Reshaping a helical minibinder for TsaE

The starting design is a 93-residue minibinder with two helices, and the prediction cannot settle on where it sits against its target, the tRNA threonylcarbamoyladenosine biosynthesis protein TsaE from the Bacteroidota/Chlorobiota group.

The target sequence: MKAALTLADLLPCETDTPEATRALGKHLARRLHPGDVVALYGELGSGKTQLVKGIAEGLGIPEAEVNSPTFTLLHIYLGGRLPLYHFDAYRLRQLEEFYALGYEEYFFGEGVSIVEWAERIEPLLPPYALRLHLEHLGNNRRRITYWPT

The starting binder: DKEEELEELEDELVEAKAKLRKSWKEVVKVERKIFLVLIEIKKAGDDDKEELKELLEELKELREERAELKKEYRELYKEFNEIRREYQEVANQ

Backbone model:
């Protein structure tokens, strides 16, 4: 089992195409284990969904037809190495909506949780969550960083 | 023998992460109860003083339980980070 140390060979990273961002996601997927929570930060268009598509593909989810669950808060993808619990807090108004969803079942389950717009649920994030920031650098360029602070 | 040391630390890290996850799960359970009680307090209004009193007492007890659980998880988080730092130091040798 490889610990978070292996992320130093992947991040920080700059990508210059959506395909490169997906490729980074595929590599990150190899480092994920049951119960991991990945928190994604970044503005609209920063590449969060592309990264999630890459992670799903790297987990072996057959189609990788991942779309952000902006209105439903959660999409569940099965069929890969691990279940993928894909959350999107973009439209979240109050934390009550996340509680009503029963989010803890997924965070403490056997799959991997990925949260887009994670700043909106910051009080709910476990202290061991992997926090990734995606920054738009212009054109198709993105910068992806992490901080286990 | 570096390889063996790293493997042992990896095992310790996995165990420490599992303990931390379990401890955090207990905090989350209490947070959910607090959330539900706060909703009931909001619904009770001023006209049902006995119900409000019971809810406020329950809230106080839950907040005390939360404080104790958070103390435990902070100790486990500290332990987890110490193991992670030790792993990093050995790996960089």
């Amino acid at each position: 089992m490889k610990a978070a140390l292996t992320l130093a060979d992947l991040l920080p990273c700059e990508t210059d195409t959506p395909e490169a961002t997906r490729a980074l996601g595929k590599h990150l997927a190899r480092r994920l284990h049951p119960g991991d929570v990945v928190a994604l930060y970044g503005e609209l268009g920063s590449g969060k969904t592309q990264l999630v598509k890459g992670i799903a593909e790297g987990l072996g989810i057959p189609e990788a037809e991942v779309n952000s669950p902006t209105f439903t808060l959660l999409h569940i993808y099965l069929g890969g190495r691990l279940p993928l619990y894909h959350f999107d807090a973009y439209r979240l108004r109050q934390l009550e909506e996340f509680y009503a969803l029963g989010y803890e079942e997924y965070f403490f389950g056997e799959g991997v949780s990925i949260v887009e717009w994670a700043e909106r649920i910051e009080p709910l994030l476990p202290p061991y969550a992997l926090r990734l920031h995606l920054e738009h650098l212009g054109n198709n360029r993105r910068r992806i960083t992490y901080w286990p602070t | 023998d570096k390889e063996e040391e790293l493997e042992e630390l990896e095992d310790e890290l996995v165990e420490a992460k599992a303990k931390l996850r379990k401890s955090w799960k207990e905090v989350v359970k209490v947070e959910r109860k607090i959330f539900l009680v706060l909703i009931e307090i909001k619904k009770a209004g001023d006209d049902d003083k006995e119900e409000l009193k019971e809810l406020l007492e329950e809230l106080k007890e839950l907040r005390e339980e939360r404080a104790e659980l958070k103390k435990e998880y902070r100790e486990l988080y500290k332990e987890f980070n110490e193991i992670r730092r030790e792993y990093q130091e050995v790996a960089n040798q």

All structures and binding changes here are computed, not measured. Each mutant carries swaps in the binder and is compared with the working design, the best so far, from which it is made.

Is the Gln88→Phe mutant a tighter or a looser binder than the start? Neither; predicted affinity is about the same. An aromatic ring replaces an amide near the end of the second helix, but the binder has no reliable placement with either, and the swap is set aside.

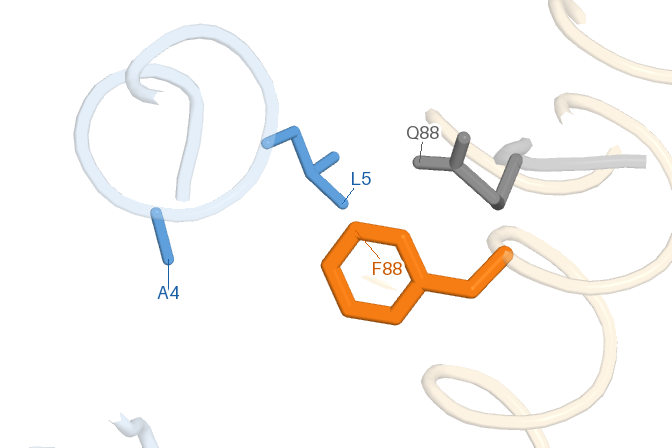
Gln88→Phe, with the old side chain gray, the new one orange, and target Ala4 and Leu5 blue. Throughout, dashed lines are the polar contacts of just the one model drawn; the text follows the consensus of the predictions, so the two can differ.

Where does Gln88→Met belong: stronger binder, weaker binder or no change? No real change is predicted. A flexible hydrophobic side chain settles the binder no better than the ring does, so Gln88 stays.

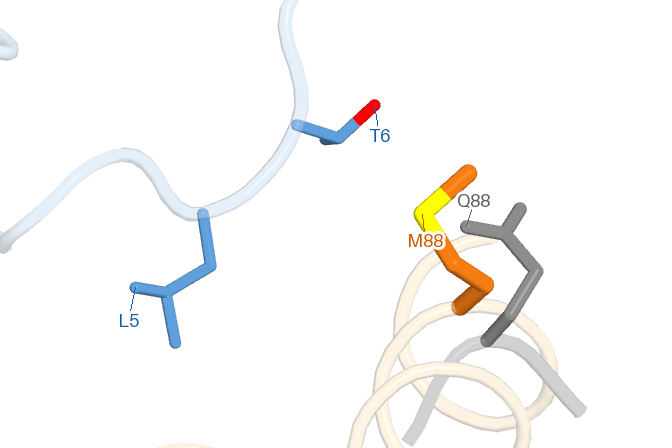
Gln88→Met, with target Leu5 and Thr6.

Might Glu10→Val with Arg32→Met bind more poorly? Yes, poorer binding is expected. Both swaps remove a charge from the first helix, but there are no trustworthy contacts to explain the loss, and neither can be blamed alone. Both are dropped.

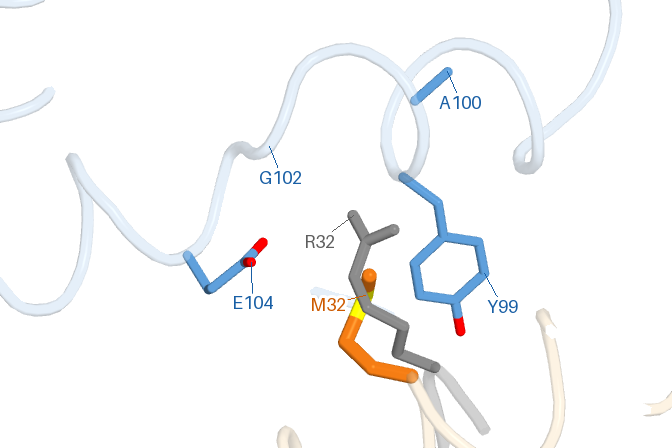
Arg32→Met, with target Tyr99, Gly102 and Glu104.

If Glu10→Leu and Arg21→Gly were made together, would binding suffer? Yes, it is predicted to suffer, and the pair is discarded. Glycine may destabilize the first helix, though with the placement unresolved and the swaps combined, that is only a guess.

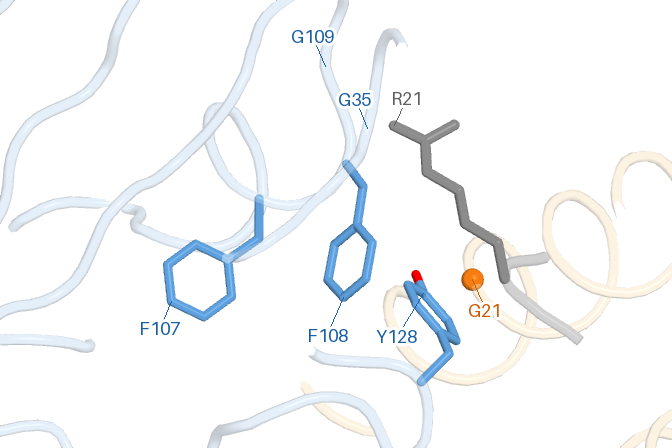
Arg21→Gly, with target Gly35, Phe108 and Tyr128.

Does Phe35→Leu make a tighter or a looser binder? Looser, by prediction, so Phe35 stays. Leucine keeps this first-helix position hydrophobic, which suggests that the size or flat face of the ring matters, although neither version docks clearly enough to show why.

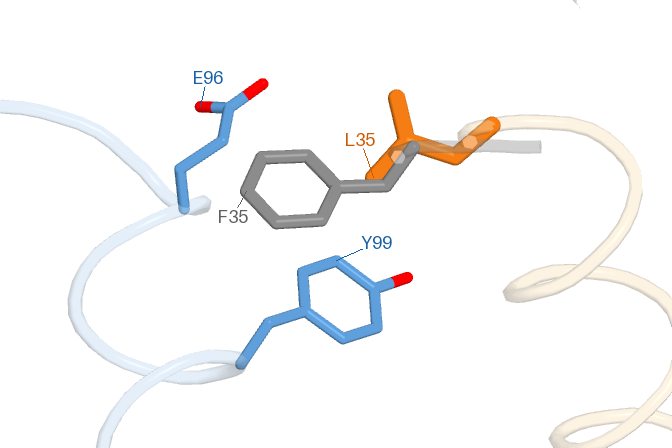
Phe35→Leu, with target Glu96 and Tyr99.

Which bin takes Glu31→Met: stronger, weaker or unchanged? Stronger, in the model. The binder now takes up a definite position, with Met31 on its first helix resting against target Leu124. A leucine offers a carboxylate no partner, so a hydrophobic side chain probably suits this spot better. Met31 enters the working design.

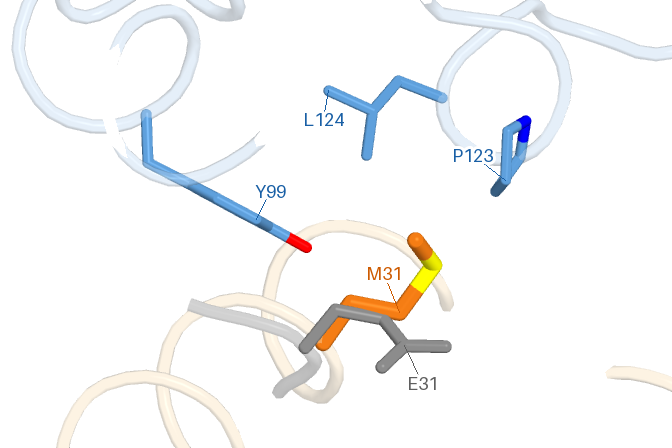
Glu31→Met, with target Tyr99, Pro123 and Leu124.

Should we expect Arg32→His to bind more poorly? Yes, much poorer binding is predicted. The binder's Arg32 hydrogen-bonds to the backbone of target Tyr99 and forms a salt bridge with target Glu104; with histidine, the whole placement becomes uncertain again. Shorter and mostly neutral, histidine presumably cannot do either job. Arg32 remains.

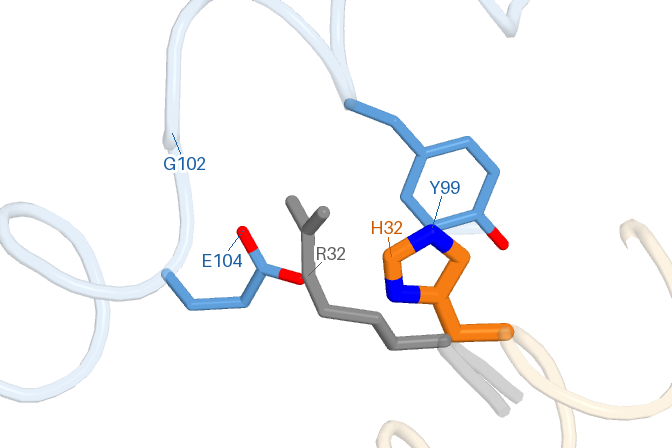
Arg32→His, with target Tyr99, Gly102 and Glu104.

Would binding suffer with Lys17→Met? No, predicted binding actually improves. Lys17, on the binder's first helix, only grazes target Ala4 and Leu5, whereas methionine lies against target Tyr128. A long, uncharged side chain seems a better companion for that aromatic ring, and Met17 is carried forward.

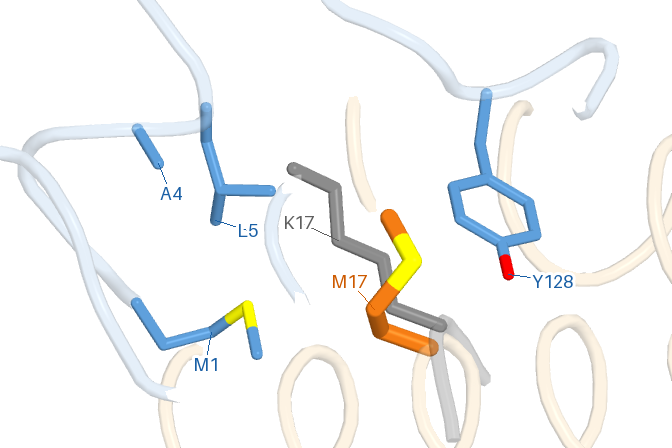
Lys17→Met, with target Ala4, Leu5 and Tyr128.

Against this updated working design, is Arg32→His tighter or looser? Looser, the model says. This time the binder stays docked and histidine still touches target Tyr99, but the backbone hydrogen bond and the salt bridge to target Glu104 are gone. Elsewhere, binder Arg21 gains a hydrogen bond to the backbone of target Pro34, and binder Trp24 trades target Tyr128 for Phe108. These adjustments apparently fail to cover the loss, and Arg32 is retained.

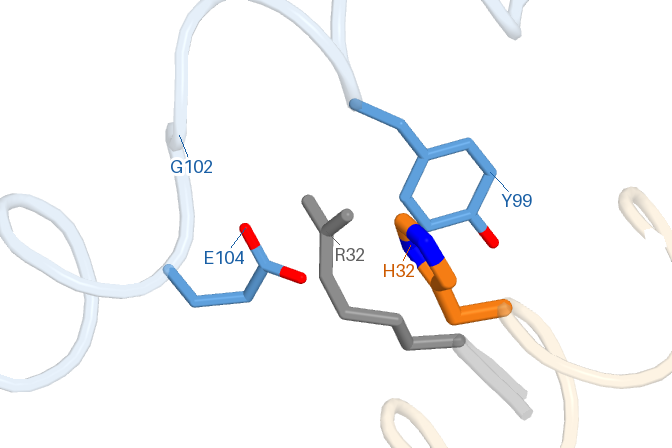
Arg32→His, shown alongside target Tyr99 and Glu104.

How would you sort Arg21→Lys with Glu64→Ala: stronger, weaker or no change? Stronger, as computed. Lysine preserves arginine's salt bridge with target Asp36 and its contact with target Tyr128, while adding a hydrogen bond to the backbone of target Pro34 and packing against the neighboring Gly35. The shorter cation may fit this loop more neatly. Binder position 64, on the second helix, makes no lasting target contact either way, but its contribution cannot be separated out. Both swaps are kept.

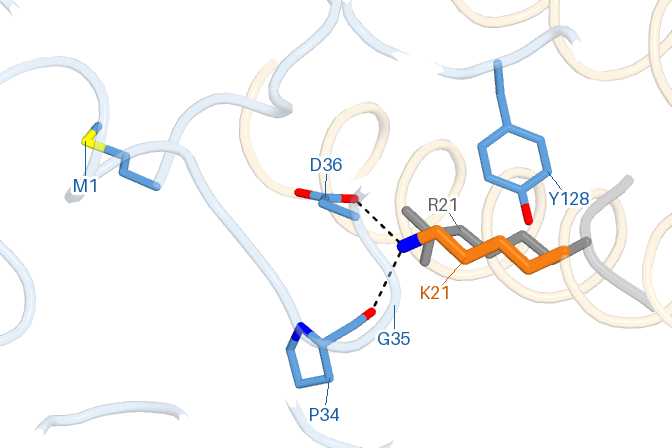
Arg21→Lys, with target Pro34, Gly35, Asp36 and Tyr128.

Might the mutant carrying Met17→Val and Lys25→Leu bind less well? Yes, far weaker binding is expected. In the working design, Met17 touches target Leu5 and Tyr128, and binder Lys25 leans on target Phe108; the mutant has no dependable docking position. Short, branched valine may lack methionine's reach and is less at home in a helix, though the leucine could also be responsible. Neither is adopted.

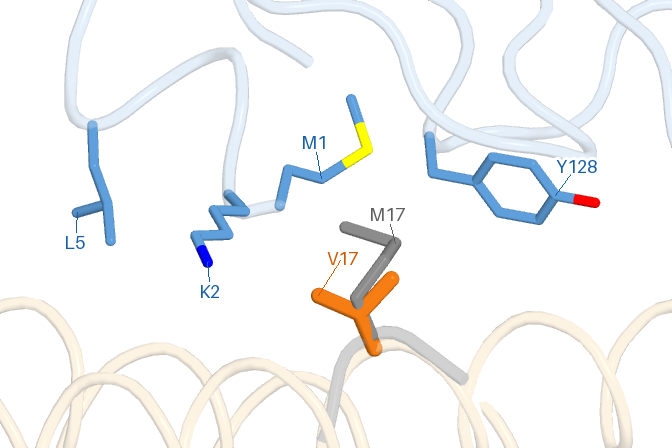
Met17→Val, with target Leu5 and Tyr128.

If Glu10→Asn were made, would binding suffer? No, it is predicted to hold steady. The glutamate just brushes the target's N-terminus, while asparagine hydrogen-bonds to the backbone of target Met1 and Ala3 and lies against Lys2 between them. Binder Tyr77 also meets target Thr149. Contacts with chain ends, which are often mobile and exposed to water, may be worth little. Glu10 stays.

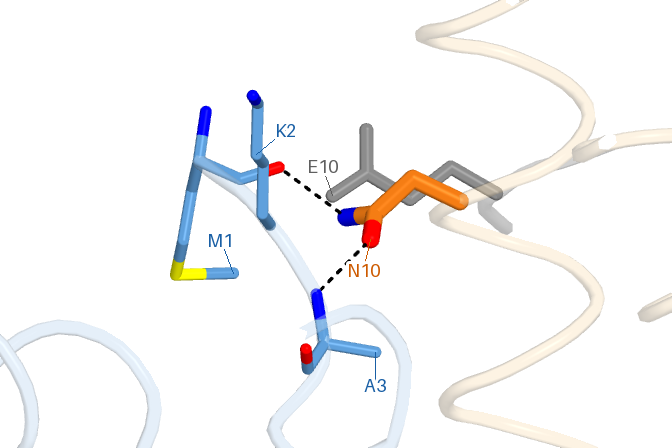
Glu10→Asn, with target Met1, Lys2 and Ala3.

Do Lys21→Met and Tyr87→Trp together give a tighter or a looser binder? Much looser, by prediction, and no longer clearly placed. Methionine is about as long as lysine but cannot replace its salt bridge to target Asp36 or its hydrogen bond to target Pro34. That is a plausible cause, since binder Tyr87 has no persistent target contact, but the tryptophan is not tested alone. Both swaps are left behind.

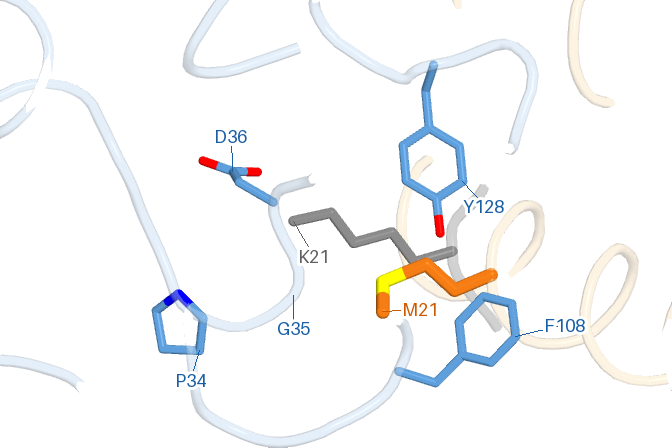
Lys21→Met, with target Pro34, Asp36 and Tyr128.

Is Val28→Ala filed under stronger, weaker or no change? Stronger, according to the model. The valine, on the first helix, presses against target Glu104 and Phe108; alanine keeps the phenylalanine contact and releases the glutamate. Perhaps the smaller side chain relieves crowding beside a charged group that also pairs with binder Arg32. Ala28 joins the working design.

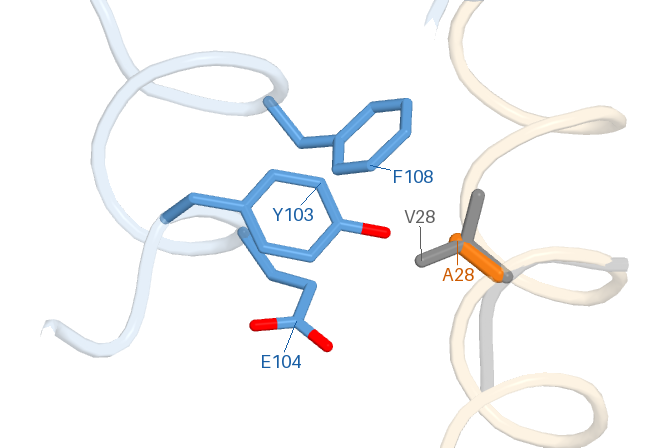
Val28→Ala, with target Tyr103, Glu104 and Phe108.

Could Arg32→Lys be expected to bind more poorly? Yes, predicted binding falls. Lysine retains the salt bridge with target Glu104 and the packing against target Tyr99, but loses the hydrogen bond to that tyrosine's backbone. Binder Tyr73 also parts from target Tyr128. Charge alone seems insufficient here, whereas arginine's broad guanidinium group can serve acid and backbone together. The arginine is kept.

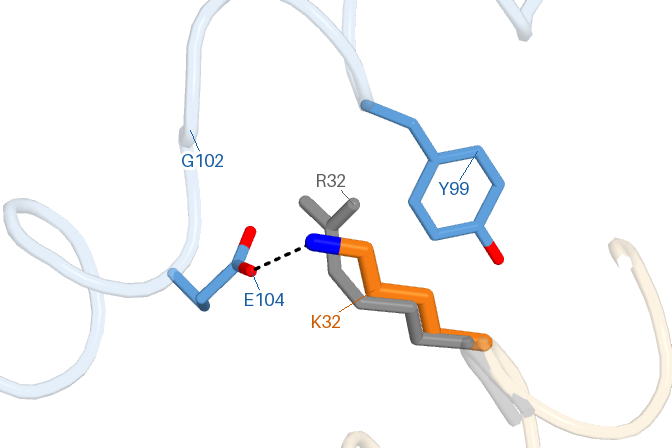
Arg32→Lys, with target Tyr99, Gly102 and Glu104.

Would Lys21→Gly hurt binding? Yes, computed binding suffers greatly, and the binder's position becomes unclear. Glycine has no side chain to take over lysine's contacts with target Pro34, Gly35, Asp36 and Tyr128, and it may loosen the helix too. Because this swap comes alone, the loss traces to binder position 21, which remains lysine.

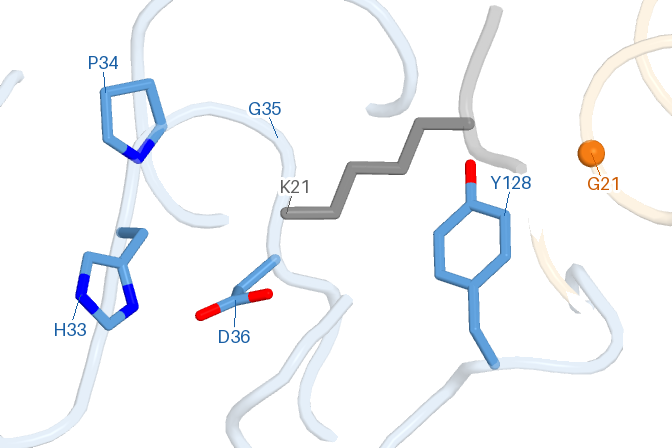
Lys21→Gly, with target Pro34, Gly35, Asp36 and Tyr128.

Is the Phe80→Tyr mutant tighter or looser than the working design? Neither; modelled affinity roughly matches. Phe80, on the binder's second helix, rests on target Leu5. Tyrosine hardly reaches that leucine, but binder Arg84 comes into contact with it, so the changes may cancel. Phe80 stays.

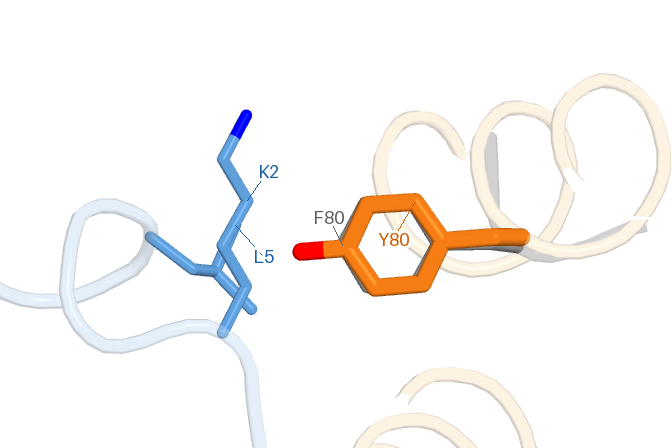
Phe80→Tyr, with target Lys2 and Leu5.

Where would you put Asn81→Asp: stronger, weaker or no change? No appreciable change is predicted. Neither side chain engages the target consistently from this spot on the second helix, which probably explains why the added charge matters so little. The swap is not taken up.

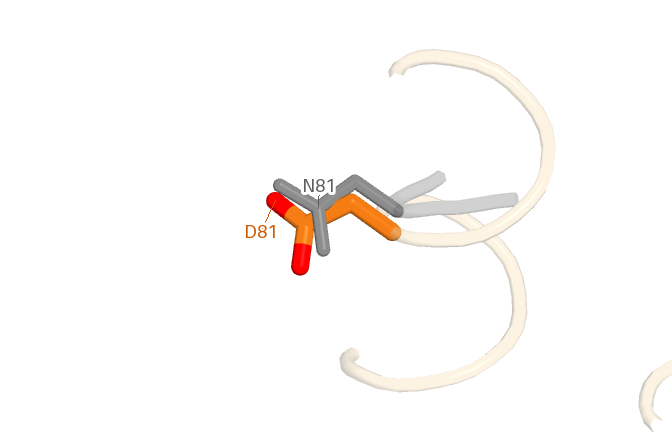
Asn81→Asp, with no target residue near enough to draw.

The best design overall carries Lys17→Met, Arg21→Lys, Val28→Ala, Glu31→Met and Glu64→Ala. It is predicted to bind far better than the start, through a confidently modelled interface.

Its sequence: DKEEELEELEDELVEAMAKLKKSWKEVAKVMRKIFLVLIEIKKAGDDDKEELKELLEELKELRAERAELKKEYRELYKEFNEIRREYQEVANQ

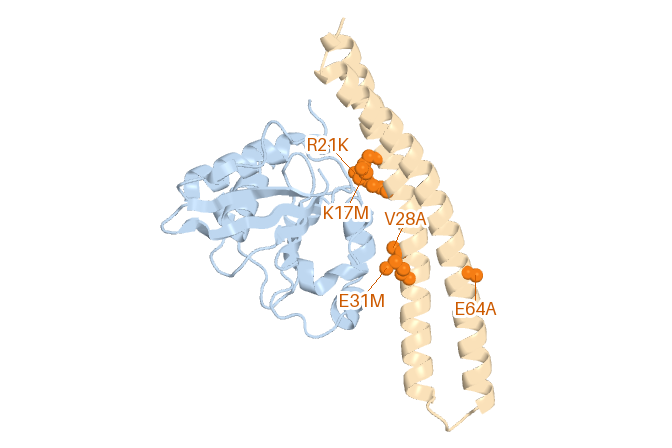
The final complex, with the target pale blue, the binder pale orange and the side chains that differ from the start as orange spheres.

What, then, does this target want? The predictions favor an interface carried mainly by the binder's first helix, with two positively charged anchors. Lys21 meets the target loop from Pro34 to Asp36, and Arg32 spans target Tyr99 and Glu104. Each combines a salt bridge with a backbone hydrogen bond, although the preference for lysine at 21 is seen only alongside Glu64→Ala.

Around those anchors, the predictions favor hydrophobic side chains of suitable size: methionine at 17 against target Tyr128, methionine at 31 against target Leu124, a small alanine at 28 against target Phe108, and phenylalanine at 35 against target Glu96 and Tyr99. Binder Trp24 and Tyr73 also cover target Pro127 and Tyr128, though no swap tests them.

The predictions argue against replacing binder Arg32, even with lysine, removing the long cation at 21, shrinking Phe35 to leucine, or pairing Val17 with Leu25. They show little to gain from the swaps tried at binder positions 80, 81 and 88, or from extra hydrogen bonds to the target's N-terminus.